# Side-chain swaps in a nanobody against tubulin-specific chaperone A

The target is tubulin-specific chaperone A: MSDPRIRILKIKTGVVKRLAKEKVTYEKEAAQQRERIQKLKEQDKDGYDIKKQEEVLQESLMMVPDCQRRLAKAFEELKKILDTEQDLKEIEDYIEAEKILQEAEAQLPKEGEIMEMC

The starting nanobody, numbered sequentially along its chain: QWQLVESGGGLVQAGGSLRLSCTASGFTIRFNRMGWYRQTAGNEREWVAFISLGGKTKYADSVKGRFTISRDNAKNTVYLQMNSLKPEDTAVYYCATLQYGPTPRLSWGQGTPVTVSS

Folding the sequences together gives this model.
């Protein structure tokens, strides 16, 4: 039986990685949907079709802040594990977790965004 | 439990240099984005610099080329090297870390005053 801390590291690392990727995906889908709506307006398409596509856009836009909130929680949980389990710092799973934290940081709010929210 | 303590502030002539230090306790800076902010009388705190988990740095335009943020993870300390100081750099300087927990927030130290005289 392997060290249970390594399994926990793998799981928590995977959660952070997945949530960071999902946020990027929702943002990309929203941008593509905005472009599609703009083209429909330029082509003078039926207003019902445009409204339907705007509803899809709003669904994607609502997923971004929710995904970011869940990512922030998972990020802090993984950070605490790495801080606590430093005796594992040379294990491949620990090194991967550090890398994933560094990469996921880009998907979290920056200091300016936090200040504005307050 | 956790704490940020700034030091190194004081009175300096224009054109001079100061090095600010920020030592953390209760958490490790290695897995945290760290930054410096400053506040002049009657104004809101403004961002000066940050350093990411991976060591990437960014600076406010007003200090770029004159200030350097760095860190020493072994000492759990962040530095702000301030060169070519101007009277407009006069402020209370705060070390900060970005916490993403249940609610994203900036957590601050007590500040260290810097006065740059003509």
């Amino acid at each position: 039986m392997s060290d249970p801390r390594i399994r926990i590291l793998k799981i928590k690392t995977g959660v952070v990685k997945r949530l960071a990727k999902e946020k990027v995906t929702y943002e990309k889908e929203a941008a593509q949907q905005r472009e599609r709506i703009q083209k429909l307006k330029e082509q003078d398409k039926d207003g019902y079709d445009i409204k339907k596509q705007e509803e899809v856009l709003q669904e994607s836009l609502m997923m971004v802040p929710d995904c970011q909130r869940r990512l922030a929680k998972a990020f802090e949980e993984l950070k605490k594990i790495l801080d606590t389990e430093q005796d594992l710092k040379e294990i491949e799973d620990y090194i991967e977790a550090e890398k994933i934290l560094q990469e996921a940081e880009a998907q979290l709010p920056k200091e300016g965004e936090i200040m504005e929210m307050c | 439990q956790w704490q940020l303590v700034e030091s190194g502030g004081g009175l300096v002539q224009a054109g001079g240099s100061l090095r600010l230090s920020c030592t953390a306790s209760g958490f490790t800076i290695r897995f945290n984005r760290m930054g410096w902010y400053r506040q002049t009388a009657g104004n809101e705190r403004e961002w000066v610099a940050f350093i990411s988990l991976g060591g990437k740095t960014k600076y406010a335009d007003s200090v770029k080329g004159r200030f350097t943020i760095s860190r020493d993870n072994a000492k759990n300390t962040v530095y702000l090297q301030m060169n070519s100081l101007k009277p407009e750099d006069t402020a209370v300087y705060y070390c900060a870390t970005l916490q993403y927990g249940p609610t994203p927030r900036l957590s601050w130290g007590q500040g260290t005053p810097v006065t740059v005289s003509s």

All structures and binding outcomes here are computed predictions, not measurements.

## 1. F50R/L53H

Both swaps are in the binder's CDR2, where Phe50 grazes target Glu111, and Leu53 rests on target Leu101 and Glu105, its backbone hydrogen-bonded to the latter. With F50R/L53H in place, predicted binding falls. The mutant has no reliable pose, so neither swap can be singled out, and the starting design remains the parent.

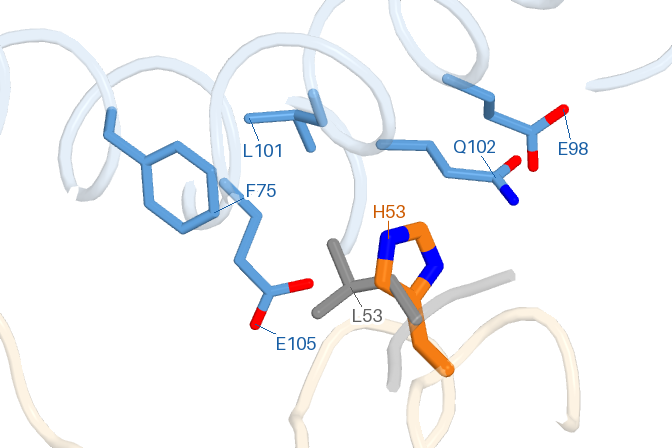
L53H near target Leu101 and Glu105, with the old side chain gray, the new one orange and target residues blue. Only one of the repeated predictions is pictured each time, with dashes for its possible hydrogen bonds; the text counts only contacts that most of the models share.

## 2. S52T

Ser52 in CDR2 only brushes target Glu105. The predicted verdict on S52T is an equivalent binder. Threonine does pack against Glu105, presumably helped by its extra methyl, but binder Leu106 loses contact with target Glu111. The parent stays.

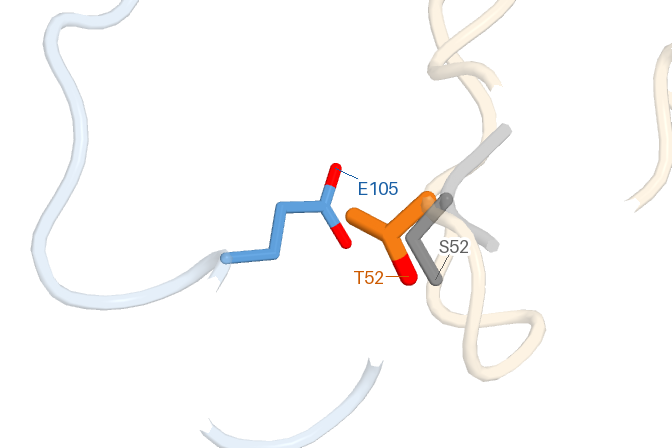
S52T beside target Glu105.

## 3. F31I/N32D/F50Q/L98H

In CDR1, Phe31 lies against target Lys79, Leu82 and Asp83, and Asn32 hydrogen-bonds to that lysine. Binder Phe50 skims target Glu111, while Leu98 in CDR3 covers target Lys110, Glu111 and Ile114. In the presence of these swaps, predicted binding appears greatly diminished. No convincing pose emerges. Making two hydrophobic positions polar may contribute, but the four effects cannot be separated.

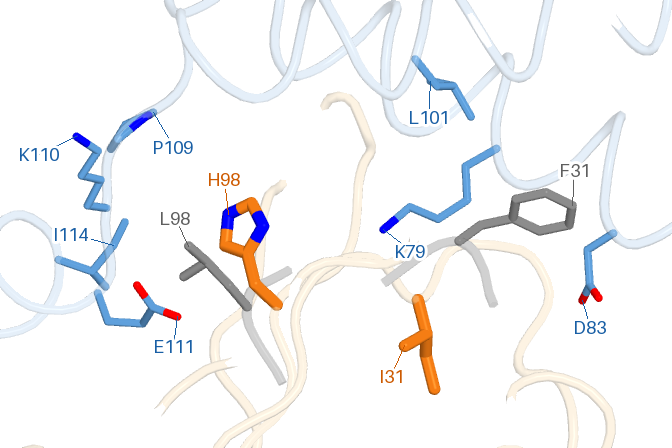
F31I and L98H laid onto the parent's pose, near target Lys79, Asp83, Glu111 and Ile114.

## 4. R30K/R33A

These CDR1 arginines both form salt bridges, Arg30 with target Glu98 and Arg33 with target Glu105 and Glu111. Against the parent, the computed outcome is a large loss, with no dependable pose. I suspect the alanine, since lysine at least keeps its charge, but neither swap is tested alone.

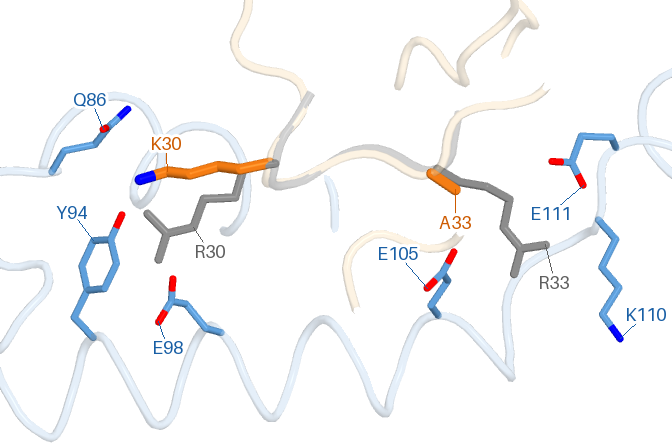
R30K and R33A laid onto the parent's pose, near target Glu98, Glu105 and Glu111.

## 5. P104S/R105K

In CDR3, Pro104 sits on target Ile114, which binder Arg105 just reaches. For predicted binding, the pair is harmful. Serine hardly meets Ile114, and lysine finds no lasting partner. Binder Arg33 also trades its bridge to target Glu111 for hydrogen bonds to the target backbone. Proline may supply both a nonpolar surface and useful loop stiffness.

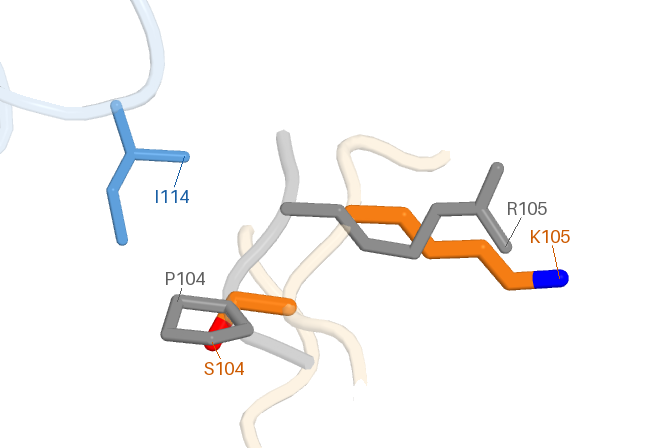
P104S and R105K beside target Ile114.

## 6. L53K

Binder Leu53, which contacts target Leu101 and Glu105, now changes alone. With L53K in place, modelled binding drops. Lysine forms a salt bridge with Glu105, but leucine's packing and backbone hydrogen bond disappear. An ion pair competing with water probably cannot repay the loss of that close fit.

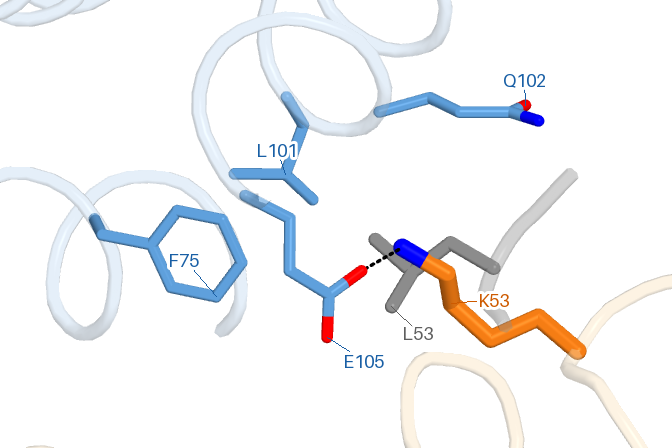
L53K among target Phe75, Leu101, Gln102 and Glu105.

## 7. L98N

Leu98 in CDR3 spans target Lys110, Glu111 and Ile114. The computed verdict on L98N is an impaired binder. Asparagine keeps only Ile114, and the pose shifts. Target Glu111 loses its bridge to binder Arg33 and its packing with framework Tyr37. A small polar amide seems poorly suited to this spot beside an isoleucine.

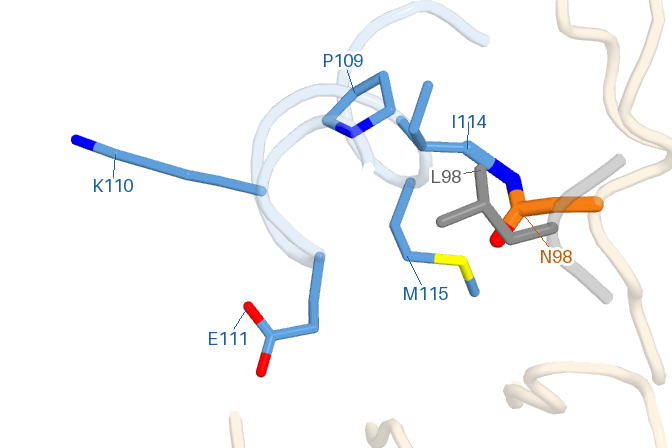
L98N near target Lys110, Glu111 and Ile114.

## 8. T28Q/R30Y/L98Q/R105I

In CDR1, Thr28 touches target Asp83 and Arg30 pairs with target Glu98. In CDR3, Leu98 packs around target Ile114, with Arg105 at the fringe. With these swaps present, binding appears much weaker in the prediction, and the pose is uncertain. Removing a salt bridge while putting another amide at position 98 is a plausible cause.

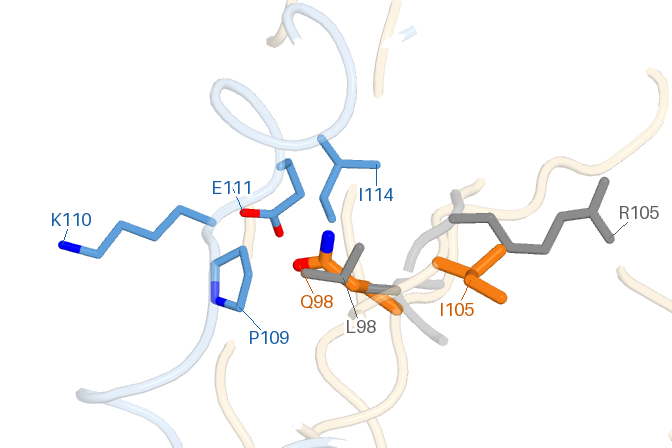
L98Q and R105I laid onto the parent's pose, near target Lys110, Glu111 and Ile114.

## 9. L98Y

An aromatic ring replaces binder Leu98 over target Lys110, Glu111 and Ile114. The predicted outcome is a wash, so leucine stays. Like asparagine, tyrosine keeps only Ile114 and costs binder Arg33 its bridge to target Glu111, so those losses alone cannot explain L98N. Tyrosine's larger nonpolar surface may compensate, as may new packing between framework Trp47 and target Glu111.

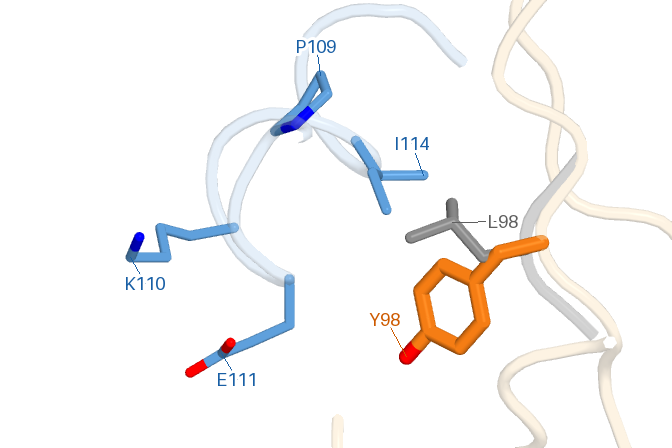
L98Y near target Lys110, Glu111 and Ile114.

## 10. L106I

Leu106, late in CDR3, leans on target Glu111 and Met115. For modelled binding, L106I is beneficial, and this mutant becomes the parent. Isoleucine keeps both contacts and adds target Ile114, so branching closer to the backbone apparently fits this helix better. Elsewhere, binder Leu53 gains target Phe75, while binder Thr28 stops packing against target Asp83.

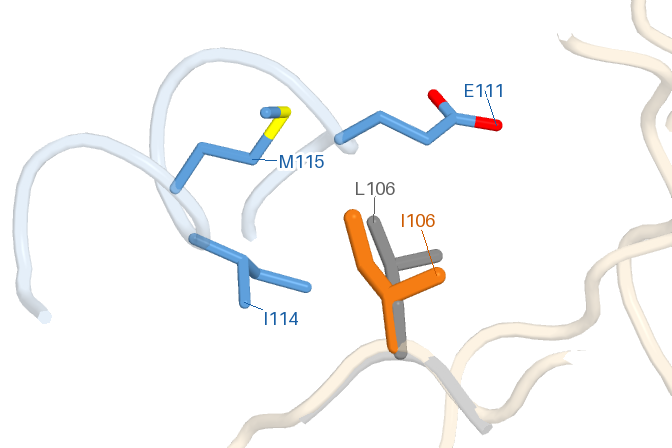
L106I against target Glu111, Ile114 and Met115.

## 11. F31L/G54A

Binder Phe31 now rests on target Lys79 and Leu82, and Gly54 in CDR2 scarcely reaches target Gln102. With F31L/G54A in place, predicted binding rises, and both swaps carry forward. Leucine adds target Asp83, alanine packs against Gln102, and binder Thr28 gains a hydrogen bond to target Gln86. The benefit could come from leucine's fit, alanine's added methyl, or both.

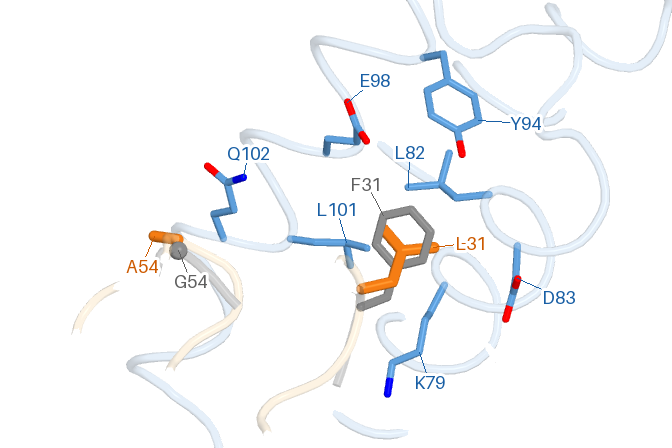
F31L and G54A with target Lys79, Leu82, Asp83 and Gln102.

## 12. S52I/L53N

Binder Ser52 grazes target Glu105, while its neighbour Leu53 covers target Leu101, Gln102 and Glu105. The prediction for this mutant is a poorer binder. Isoleucine makes no stable contact, and asparagine merely brushes Gln102. As with L53K, losing leucine's packing and backbone hydrogen bond is a likely cause, though S52I may contribute.

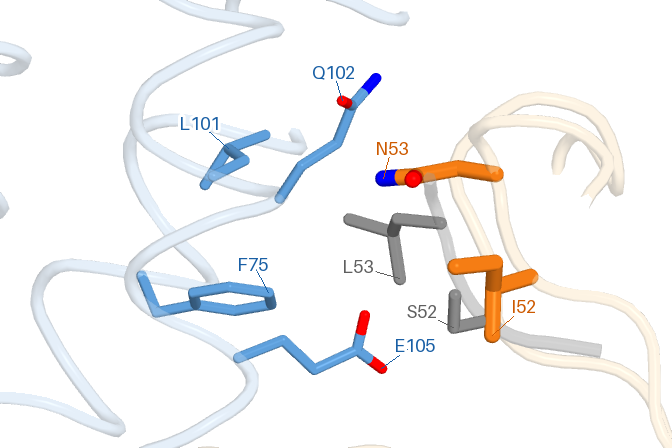
S52I and L53N near target Leu101, Gln102 and Glu105.

## 13. L53S/G101K

Binder Leu53 holds that same patch, and Gly101 in CDR3 lightly touches target Glu76. In the presence of L53S/G101K, computed binding appears diminished. Serine hydrogen-bonds to target Glu105, while lysine lies along Glu76 and bridges to target Glu77. Again, new polar contacts seem unable to replace the leucine's packing.

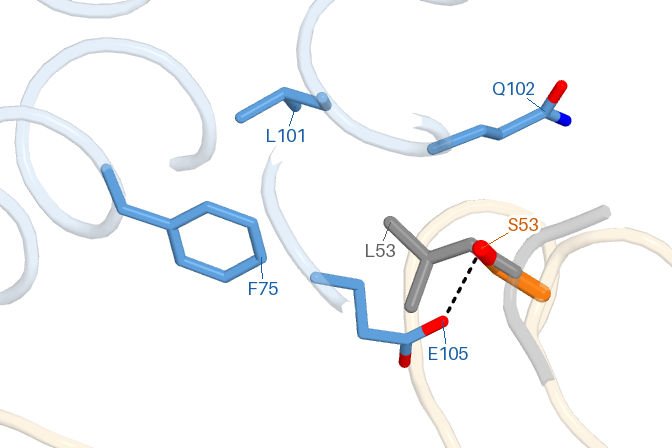
L53S among target Phe75, Leu101, Gln102 and Glu105.

## 14. F27D/T28K/R30N/G101K

In CDR1, Phe27 skims target Asp83, Thr28 hydrogen-bonds to target Asp83 and Gln86, and Arg30 bridges to target Glu98. Binder Gly101 grazes target Glu76. Relative to the parent, the predicted outcome is a heavy loss. There is no trustworthy pose to inspect, but replacing two polar anchors and placing an acid near Asp83 could both hurt.

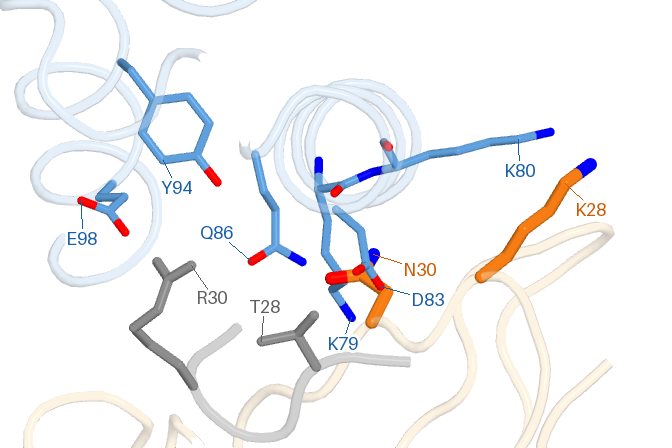
T28K and R30N laid onto the parent's pose, near target Asp83, Gln86 and Glu98.

## 15. L98V/Q99R

In CDR3, Leu98 contacts target Lys110, Glu111 and Ile114, while Gln99 just reaches target Glu76. For predicted binding, the pair is inconsequential, and the parent stays. Valine retains Ile114, consistent with nonpolar contact there being what matters. Arginine remains marginal to Glu76 and forms no salt bridge.

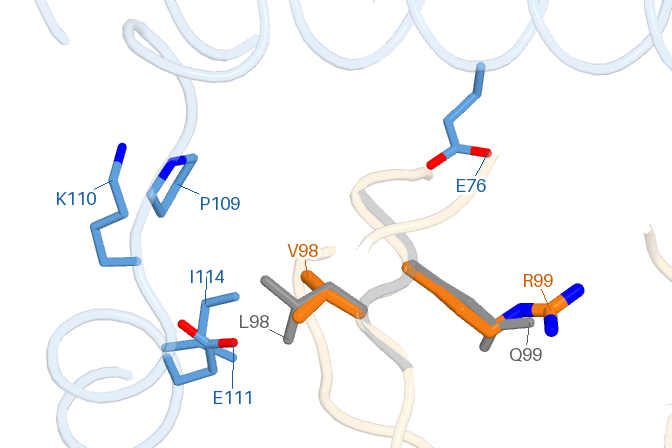
L98V and Q99R with target Glu76, Lys110, Glu111 and Ile114.

## 16. P102D

Pro102 in CDR3 has no persistent target contact. With P102D in place, modelled binding stays level, and the parent is unchanged. Aspartate forms a salt bridge with target Lys73, and binder Gly101 gains a backbone hydrogen bond with target Ala72. These gains may be offset by binder Tyr100 losing its packing against target Glu76.

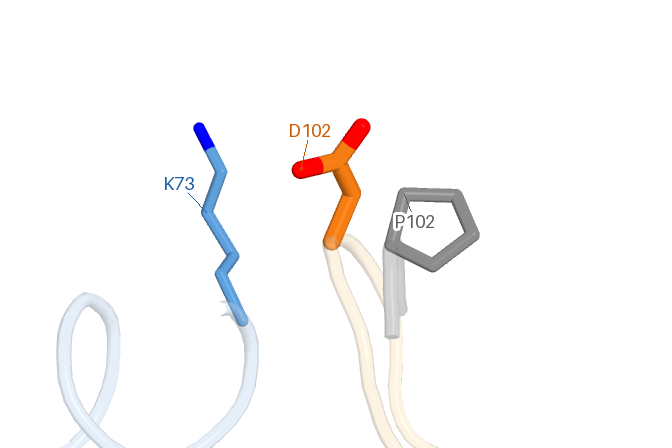
P102D beside target Lys73.

## 17. T28N/R33N/L98Y/Y100F

Binder Thr28 bonds to target Asp83 and Gln86, Arg33 bridges to target Glu105 and Glu111, and Leu98 packs around target Ile114. Tyr100 in CDR3 nestles among target Ala72, Phe75, Glu76, Leu108 and Pro109, hydrogen-bonding to the proline's backbone. The computed verdict is a severely impaired binder.

On the binder, Asn28 loses the glutamine, Asn33 still hydrogen-bonds to target Glu105 but forms no salt bridge, and Tyr98 packs only against target Glu111. Binder Phe100 packs less widely and lacks the bond to the proline. That bond also vanishes in mutants 9 and 15 without a net predicted cost, so I lean toward the lost charge at position 33, though nothing isolates it.

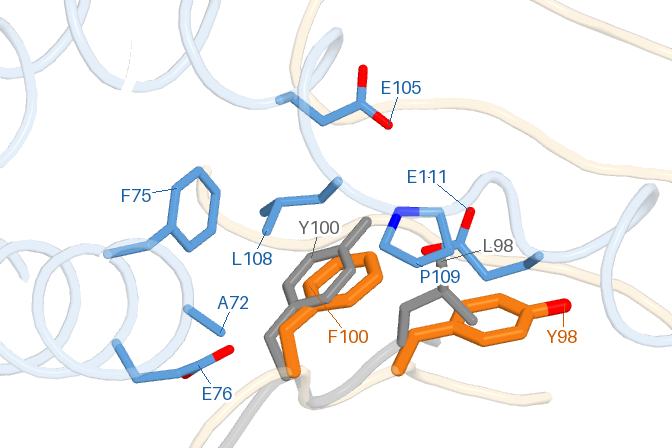
L98Y and Y100F with target Phe75, Leu108, Pro109 and Glu111.

## 18. R33K/L98V/P102D/T103G

Binder Arg33 bridges to target Glu105 and Glu111 but also sits near the like charge of target Lys110. In CDR3, Leu98 covers target Lys110, Glu111 and Ile114, while Pro102 and Thr103 make no lasting contact. In the presence of these swaps, predicted binding appears enhanced, and all four are kept.

Binder Lys33 holds both bridges without crowding target Lys110. In CDR3, Val98 retains target Ile114, Asp102 pairs with target Lys73, and Gly103 has no steady partner. In CDR2, Phe50 gains target Ile114, Leu53 regains target Phe75, and Lys58 bridges to target Glu111. L98V and P102D appeared earlier in neutral mutants, so reduced repulsion, a more flexible loop or the combination may be responsible.

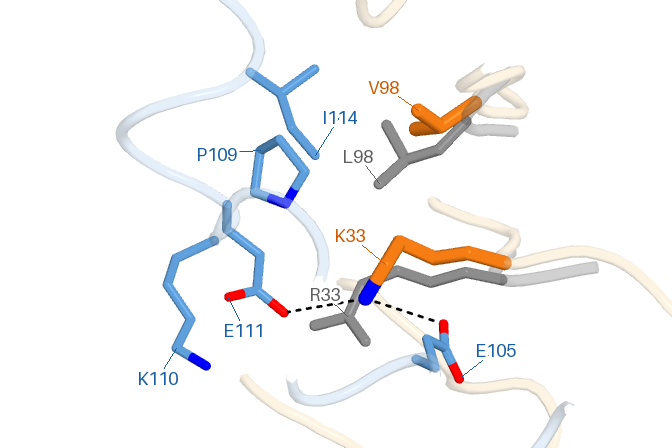
R33K and L98V with target Glu105, Lys110, Glu111 and Ile114.

## What this target wants from a binder

The best design is mutant 18: QWQLVESGGGLVQAGGSLRLSCTASGFTIRLNKMGWYRQTAGNEREWVAFISLAGKTKYADSVKGRFTISRDNAKNTVYLQMNSLKPEDTAVYYCATVQYGDGPRISWGQGTPVTVSS

It carries F31L/R33K/G54A/L98V/P102D/T103G/L106I and is predicted to bind far better than the start, with a confidently modelled interface.

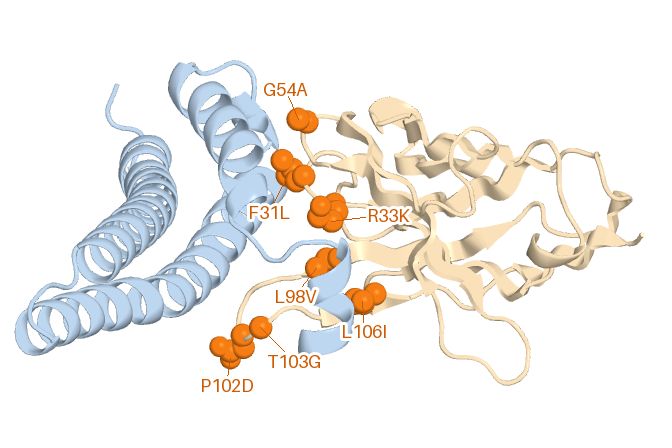
The whole final complex, with the target pale blue, the binder pale orange and side chains that differ from the start as orange spheres.

The predictions favor nonpolar packing against the target's helices. On the binder, that means leucine at 53 against target Phe75 and Leu101, and isoleucine at 106 against target Ile114 and Met115, supported by Pro104 and a largely hydrophobic residue at 98. Binder Leu31 and Ala54 are favored as a pair, and Tyr100 supplies an aromatic ring against target Phe75, Leu108 and Pro109.

Around that packing, they favor positive side chains at binder positions 30 and 33, facing target Glu98, Glu105 and Glu111, and a hydrogen-bonding threonine at 28, although this evidence comes from combined swaps. They argue against polar or charged replacements at 53, a small polar residue at 98, and stripping CDR1 of its positive charges. An added salt bridge alone does not ensure better predicted binding, especially when it costs hydrophobic packing.